Substitutions in a nanobody against a UPF0102 protein

The nanobody covers a patch of strands and neighboring loops on the UPF0102 protein ENF21_03870 from Bacteroidota, a surface that mixes hydrophobic and charged side chains. All structures and outcomes here come from computer modelling, and none has been measured.

Target: MAGSGKHDNKKSTEAGRYGEELAATHLCNKGYRILERNWHDRHREIDIIAVKGDTLVFVEVKTRRSDSPELPFESITPRKQRLLVEAAHCYIEKTGIDLKARFDVISVICHPNRNEIDHIEDAIYPDILS

Starting nanobody: QVQLQESGGGLVQAGGSLRLSCAASGSIGLILYMGWYRQAPGKQRELVAHSFSPGGTNYADSVKGRFTISRDNAKNTVYLQMNSLKPEDTAVYYCNALVYFPSKSTGDYWGQGTQVTVSS

Modelled complex:
């Protein structure tokens, strides 16, 4: 089963960079304070790290163009969930920011004339943080 | 508690430059976020620029290419270099900082604002 690969279209294109910009703007408009974009430590990656209230929010951004082949809505795979949670633990250890963590997904569909943004708060339930 | 003190505002002719500074003091916590907002008369306060990681910045579209934010973490100070100023940049400019405290909480702090007026 193809769960990742080149057609995952998350990165390496202008659409992916544009989708992340839209996600960042969306978060700012909703009162989030962005702390990091494209954070990485070795192979660990987090698209956006933000704060709202006393909550530290780790965001995965999924972008596709409206003219791409129709794909099933791809939930975050268990492997990708583990990688994101591990990356978040690493970020917390390195920074010492031990706020309650929340893991969100923002899906962006780019159309020629408009964009669709779907922000799913608390999309991942990690076992342990810190 | 954290206090924010802005400086560097004033009156300038269109095309001119100003440099704003904002110094944070009194903090025991970690400053997570520093940024600049502005509010023109009759308008809502809007984000101008913020610094989020070493080298990470974000700007409002209306100021890209003209304004540059920088941060001196050793002094807990953020700067806004404003070049090619236009009358529409006239506003009160506010410094904002978000601070993390060991109590696992945050504090959101604002300066009193500094007036920037750009004449034609």
């Amino acid at each position: 089963m193809a769960g990742s690969g080149k057609h995952d279209n998350k990165k390496s294109t202008e659409a992916g960079r544009y989708g992340e910009e839209l996600a960042a703007t969306h978060l700012c408009n909703k009162g989030y304070r962005i702390l990091e974009r494209n954070w990485h430590d070795r192979h660990r990656e987090i698209d956006i790290i933000a704060v709202k209230g006393d909550t530290l929010v780790f965001v995965e951004v999924k972008t596709r163009r409206s003219d791409s082949p129709e794909l099933p809505f791809e939930s975050i795979t268990p492997r990708k969930q583990r990688l994101l949670v591990e990356a978040a633990h690493c970020y917390i250890e390195k920074t010492g920011i031990d706020l309650k963590a929340r893991f969100d997904v923002i899906s962006v569909i780019c159309h020629p004339n408009r964009n669709e943004i779907d922000h799913i708060e608390d999309a991942i339930y990690p076992d342990i943080l810190s | 508690q954290v206090q924010l003190q802005e400086s560097g505002g004033g009156l300038v002719q269109a095309g001119g430059s100003l440099r704003l500074s904002c110094a944070a003091s009194g903090s025991i916590g970690l400053i997570l976020y520093m940024g600049w907002y502005r509010q023109a008369p009759g308008k809502q306060r809007e984000l101008v620029a913020h610094s989020f990681s070493p080298g990470g910045t974000n700007y409002a579209d209306s100021v890209k290419g003209r304004f540059t934010i920088s941060r001196d973490n050793a002094k807990n100070t953020v700067y806004l270099q404003m070049n090619s100023l236009k009358p529409e940049d006239t506003a009160v400019y506010y410094c904002n900082a978000l601070v993390y405290f060991p109590s696992k909480s945050t504090g959101d702090y604002w300066g009193q604002g500094t007036q920037v007026t750009v004449s034609s």

Residues are numbered sequentially along each chain, not by an antibody scheme. Each round is compared with the working design, the best so far, which at first is the starting nanobody.

1. The binder's L98, in CDR3, rests against the target's R33 and V51. Does predicted binding go down after L98->Y? Yes, sharply, and the substitution is dropped. The model cannot place the variant reliably, so there are no new contacts to read. A large, rigid phenol may not fit the space that leucine fills.

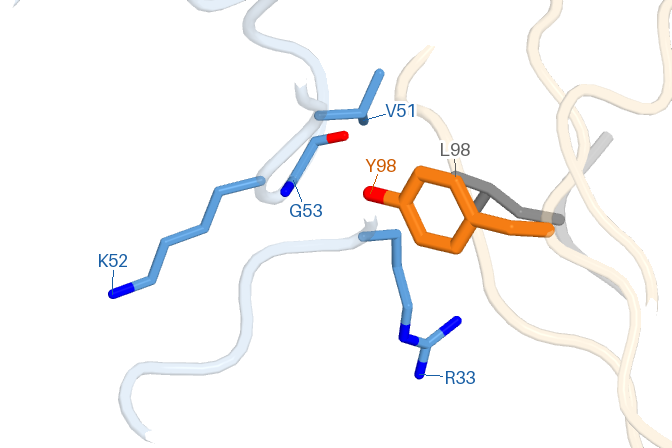
L98->Y near target R33, V51, K52 and G53, with the designs superimposed, the old side chain gray, the new one orange and target residues blue. The close-ups each come from a single predicted structure, whose polar contacts are dashed; some don't hold up in repeat predictions, and the text doesn't count them.

2. In the binder's CDR1, L30 touches target I97, and L32 touches L35 and I97. P54 in CDR2 has no steady partner, while T106 in CDR3 hydrogen-bonds to target G53 and D54 and lies against L99. Is L30->I + L32->N + P54->F + T106->I likely to make the binder stickier? No, it is predicted to be far less sticky and is set aside. No dependable complex emerges. A polar asparagine between hydrophobic partners is one possible cause, but the substitutions cannot be judged separately.

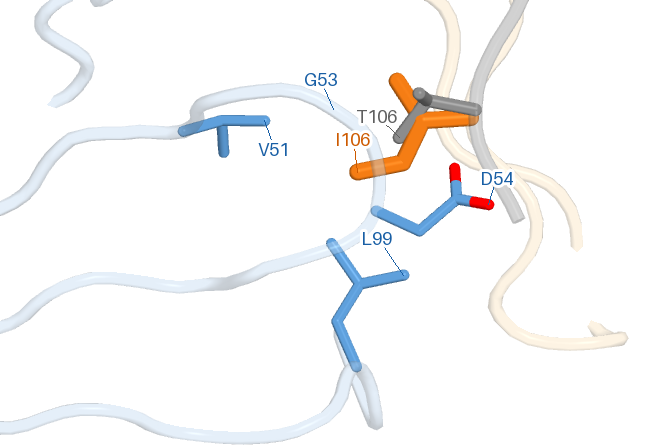
T106->I near target V51, G53, D54 and L99, with the designs superimposed.

3. The binder's Y100, in CDR3, hydrogen-bonds to the backbone of target G96 and D98 and lies along I97, D98 and L99. What is the expected effect of Y100->W? It is expected to diminish binding greatly, so tyrosine stays. The variant's position on the target is uncertain. Tryptophan is also aromatic, but its broader ring may be hard to accommodate against this loop.

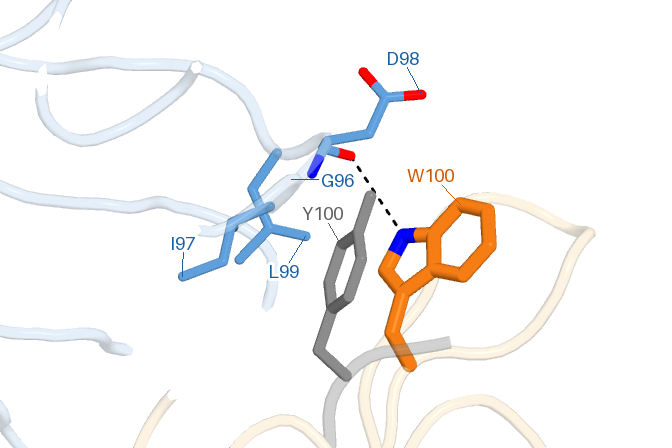
Y100->W beside target G96, I97, D98 and L99.

4. The binder's Y33, in CDR1, leans on the target's R33, and S53 in CDR2 grazes L35 and E36. K104 in CDR3 forms a salt bridge with target D98, and T106 contacts G53, D54 and L99. Would Y33->R + S53->R + K104->R + T106->I bind better or worse than the working design? Much worse, by prediction, and it is not adopted. The model settles on no clear arrangement. The set adds positive charge near the target's R33, but no contacts are available to show whether that is the trouble.

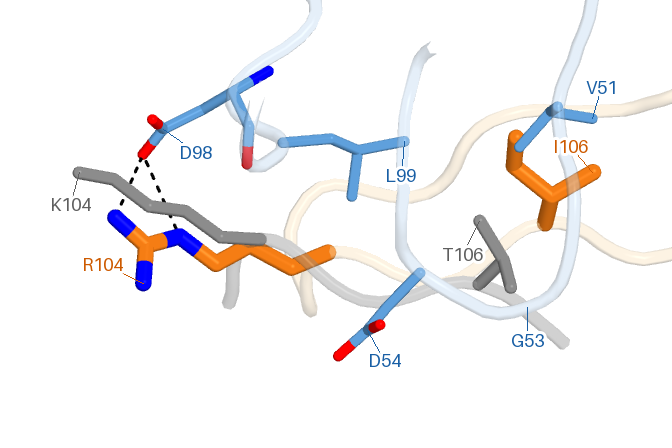
T106->I and K104->R near target V51, G53, D54, D98 and L99.

5. The binder's Y33 and L98 both meet target R33, with L98 also on V51. K104 pairs with target D98, and T106 hydrogen-bonds to G53 and D54. Would Y33->N + L98->P + K104->R + T106->V be worth keeping? No, predicted binding declines steeply, and no trustworthy complex forms. Proline restricts the backbone and removes its amide hydrogen, which could distort CDR3, though any of the substitutions may contribute.

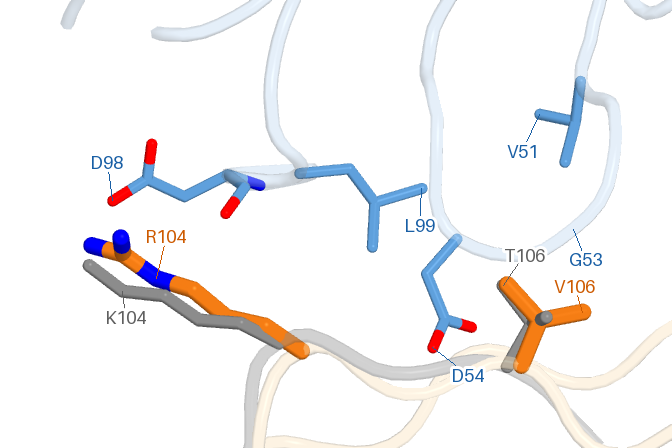
K104->R and T106->V near target V51, G53, D54, D98 and L99, with the designs superimposed.

6. In the binder's CDR3, K104 forms a salt bridge with target D98, and D108 forms one with target R33. Does modelled binding fall after K104->F + D108->Q? Yes, a long way, and the pair is discarded. The variant cannot be positioned with confidence. Neither new side chain is charged, so the lost ion pairs are a likely reason, although their shares are unknown.

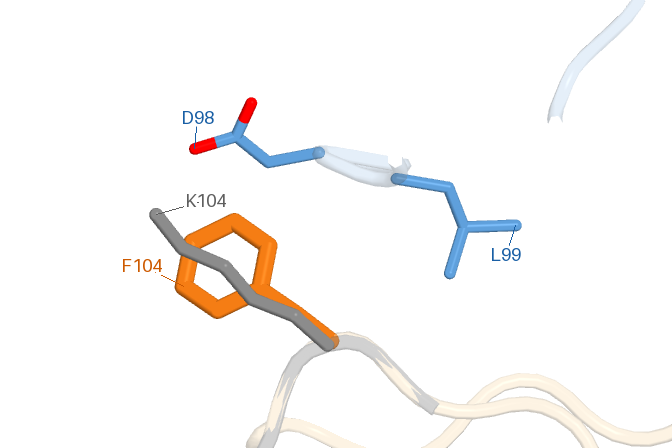
K104->F near target D98 and L99, with the designs superimposed.

7. The binder's D108 offers its carboxylate to the target's R33. Is D108->F alone likely to make the binder stickier? No, the prediction is far weaker binding, and the working design stands. Again the placement is unreliable. Because this substitution comes alone, it suggests that the starting interface depends on an acid here, and that an aromatic ring cannot stand in for it.

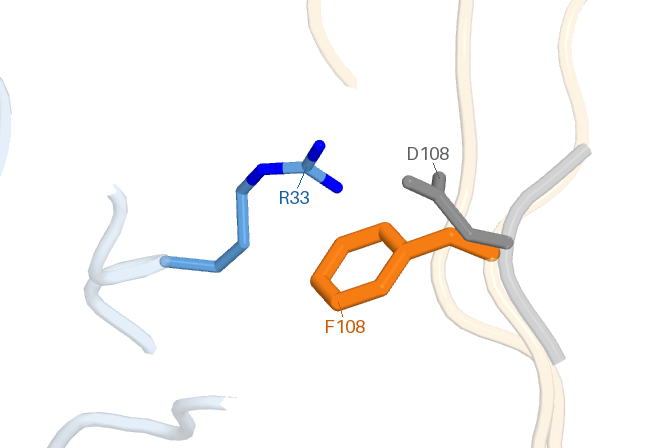
D108->F near target R33, with the designs superimposed.

8. The binder's F52, in CDR2, lies across the target strand from I34 to R37. L98 touches target R33 and V51, Y100 holds the G96 to L99 loop, and D108 pairs with R33. What is the expected effect of F52->Y + L98->E + Y100->T + D108->Y? Binding is expected to diminish greatly, and the set is left behind. No credible complex results. Hydrophobic packing and a salt bridge are disturbed together, so little can be said about any one substitution.

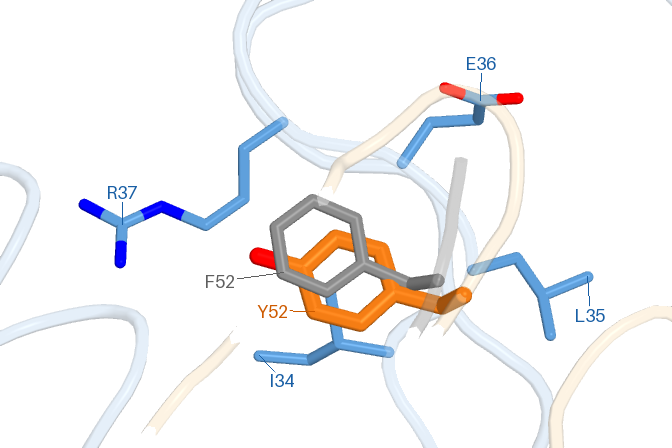
F52->Y near target I34, L35, E36 and R37, with the designs superimposed.

9. The binder's P54 has no lasting contact with the target, while D108 pairs with target R33. Would P54->F + D108->E bind better or worse than the working design? Better, by prediction, and it becomes the working design. F54 nestles among target E36, W39, Y91, K94 and T95, and its backbone hydrogen-bonds to E36. E108 keeps the salt bridge. Elsewhere, the binder's S53 gains a backbone hydrogen bond to E36, L30 reaches T95 and Y33 reaches L35, while F52 loses R37, N96 loses R33 and L98 loses V51. Filling a partly aromatic pocket is a plausible source of the gain, but neither substitution is tested alone.

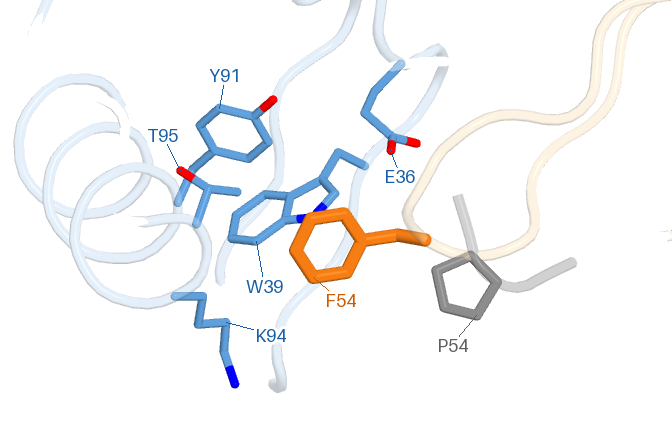
P54->F among target E36, W39, Y91, K94 and T95, with the designs superimposed.

10. In the new working design, the binder's T106 only brushes target G53 and D54. Would T106->I be worth keeping? Yes, predicted binding improves, and it is carried forward. I106 packs against target V51. The binder's Y33 also gains I34 and F52 regains R37, while L32 loses I97. With threonine's hydrogen bonds already gone, a larger hydrophobic side chain probably costs little and suits the valine. The same substitution appears in rounds 2 and 4, but with other changes and in a design where threonine still makes those bonds.

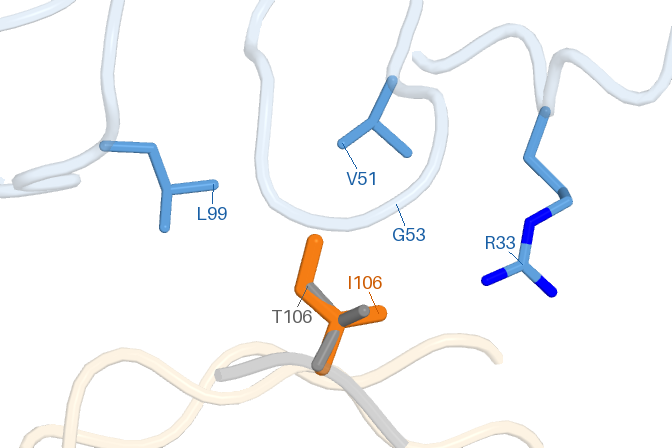
T106->I near target R33, V51, G53 and L99.

11. The binder's L30 now lies against target T95 and I97. Does predicted binding go down after L30->S? Yes, it goes down, and leucine is retained. S30 makes no steady contact. The binder's L32 recovers I97, but Y33 loses target R33. Serine is probably too short and polar to cover the surface that leucine reaches.

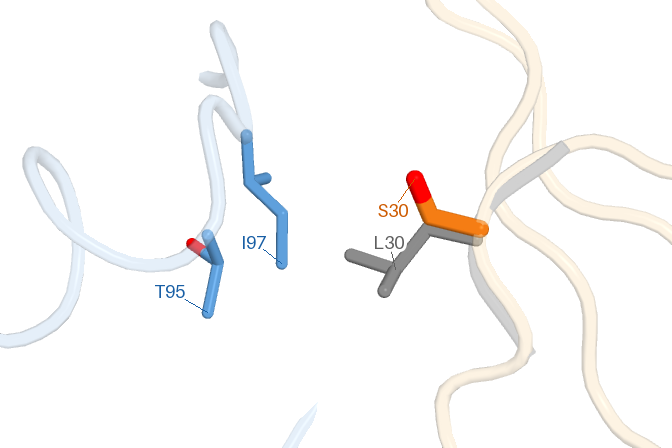
L30->S near target T95 and I97.

12. The binder's F52 spans target I34, L35, E36 and R37, and the backbone of S53 hydrogen-bonds to E36. Is F52->I + S53->K likely to make the binder stickier? No, it is predicted to be much less sticky and is not kept. I52 touches only L35, and K53 finds no stable partner despite the nearby acid. The binder's F54 loses its hydrogen bond to E36, L30 loses T95 and Y33 loses I34, though L32 gains I97 and I106 gains a backbone hydrogen bond to D54. CDR2 seems to loosen from the strand, perhaps for want of the flat ring at 52, but lysine may share the blame.

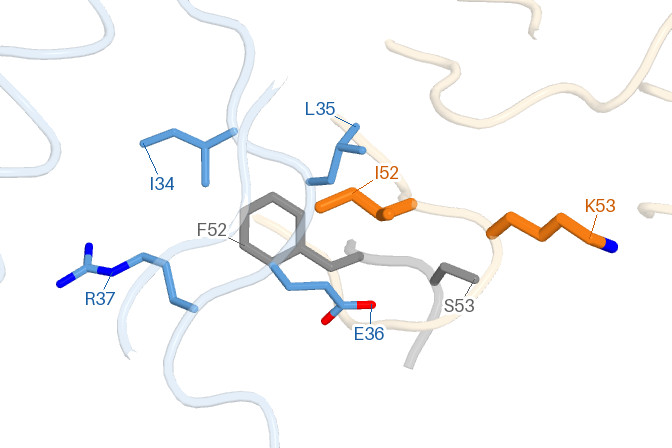
F52->I and S53->K along target I34, L35, E36 and R37.

13. The binder's L32 touches target L35, and Y33 covers R33, I34 and L35. Y100 rests on I97 and L99 and hydrogen-bonds to the D98 backbone, while E108 pairs with R33. What is the expected effect of L32->I + Y33->T + Y100->N + E108->Y? A large loss of binding is expected, so the working design is unchanged. The model finds no convincing placement. Removing the acid at 108 echoes round 7, though the smaller side chains at 33 and 100 could also matter.

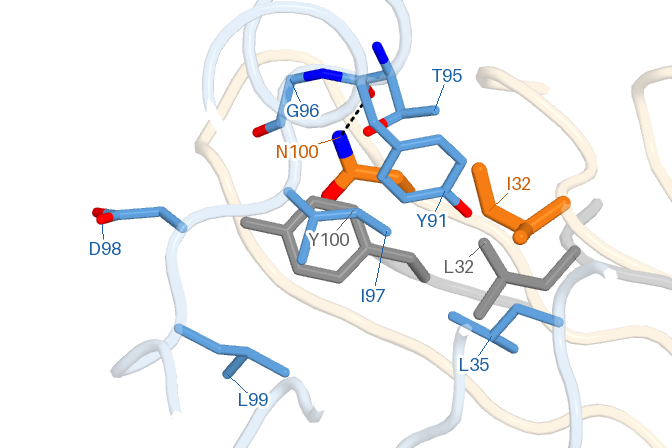
Y100->N and L32->I near target L35, Y91 and the stretch from T95 to L99.

14. The binder's G29, in CDR1, has no steady contact, and Y33 covers target R33 to L35. In CDR2, S53 bonds to E36 through its backbone, and N58 lightly touches E21 and R37. Would G29->R + Y33->R + S53->F + N58->D bind better or worse than the working design? It is predicted to bind better and becomes the working design. D58 forms a salt bridge with target R37, and F53 keeps the backbone bond while adding packing on T95. The binder's R33 hydrogen-bonds to the backbone of target I34, and R29 just grazes G96. The ion pair and added packing could both help, but no substitution is isolated. Y33->R, also present in round 4, is evidently acceptable in this setting.

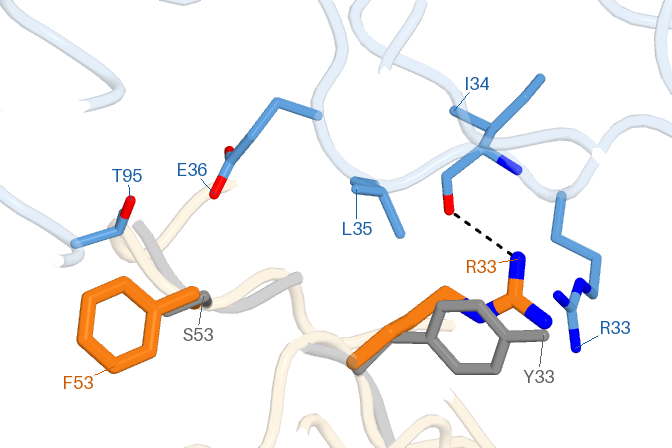
Y33->R and S53->F near target R33, I34, L35, E36 and T95.

15. The binder's F53 touches target T95, F54 fills the pocket by W39 and Y91, and both bond to E36 through their backbones. Y100 holds target I97 to L99, and S105 in CDR3 skims D54. Would F53->L + F54->Y + Y100->N + S105->R be worth keeping? Not especially, as predicted binding barely changes, and the working design stays. Y54 reproduces the contacts of phenylalanine, while L53 keeps the backbone bond but loses T95. N100 scarcely reaches I97, and R105 has no steady partner. The binder's R29 now hydrogen-bonds to the T95 backbone and packs on G96. That may offset the losses, or Y100 may matter less once CDR2 is well anchored.

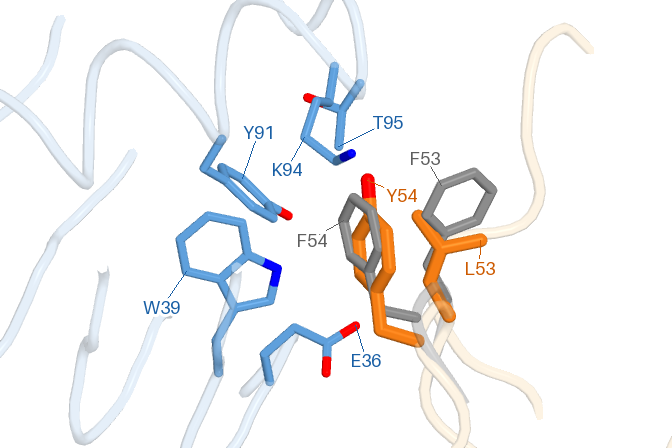
F54->Y and F53->L near target E36, W39, Y91, K94 and T95.

The best design overall is the one from round 14, with a confidently modelled interface and far better predicted binding than the start. It carries G29->R + Y33->R + S53->F + P54->F + N58->D + T106->I + D108->E.

Final nanobody: QVQLQESGGGLVQAGGSLRLSCAASGSIRLILRMGWYRQAPGKQRELVAHSFFFGGTDYADSVKGRFTISRDNAKNTVYLQMNSLKPEDTAVYYCNALVYFPSKSIGEYWGQGTQVTVSS

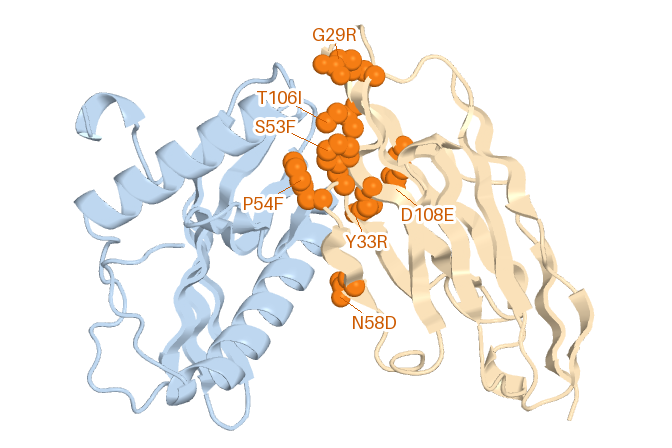
The whole final complex, with the target pale blue, the binder pale orange and side chains that differ from the start shown as orange spheres.

The predictions favor a binder whose CDR2 grips the target strand from I34 to R37. That means phenylalanine at binder position 52, backbone hydrogen bonds from 53 and 54 to target E36, and an acid at 58 facing target R37. At 54 they favor phenylalanine, or possibly tyrosine, in the pocket lined by target W39, Y91, K94 and T95. Much of this support comes from grouped substitutions.

Around that core, the modelled interface places the binder's L32 on target L35 and I97, its R33 at the I34 backbone, and L98 against target R33. The binder's I106 covers V51 and L99, and K104 pairs with D98. Y100 lies along target I97 to L99, though asparagine is tolerated in one combination. Leucine at 30 and an acid at 108 also look worth retaining, although neither is among the final model's steady contacts.

The predictions argue against bulkier rings at 98 and 100, serine at 30, loss of the negative charge at 108, and isoleucine at 52 together with lysine at 53. They also favor retesting substitutions from a poorly scoring group, since P54->F, T106->I and Y33->R each appear in one and still end up in the best design.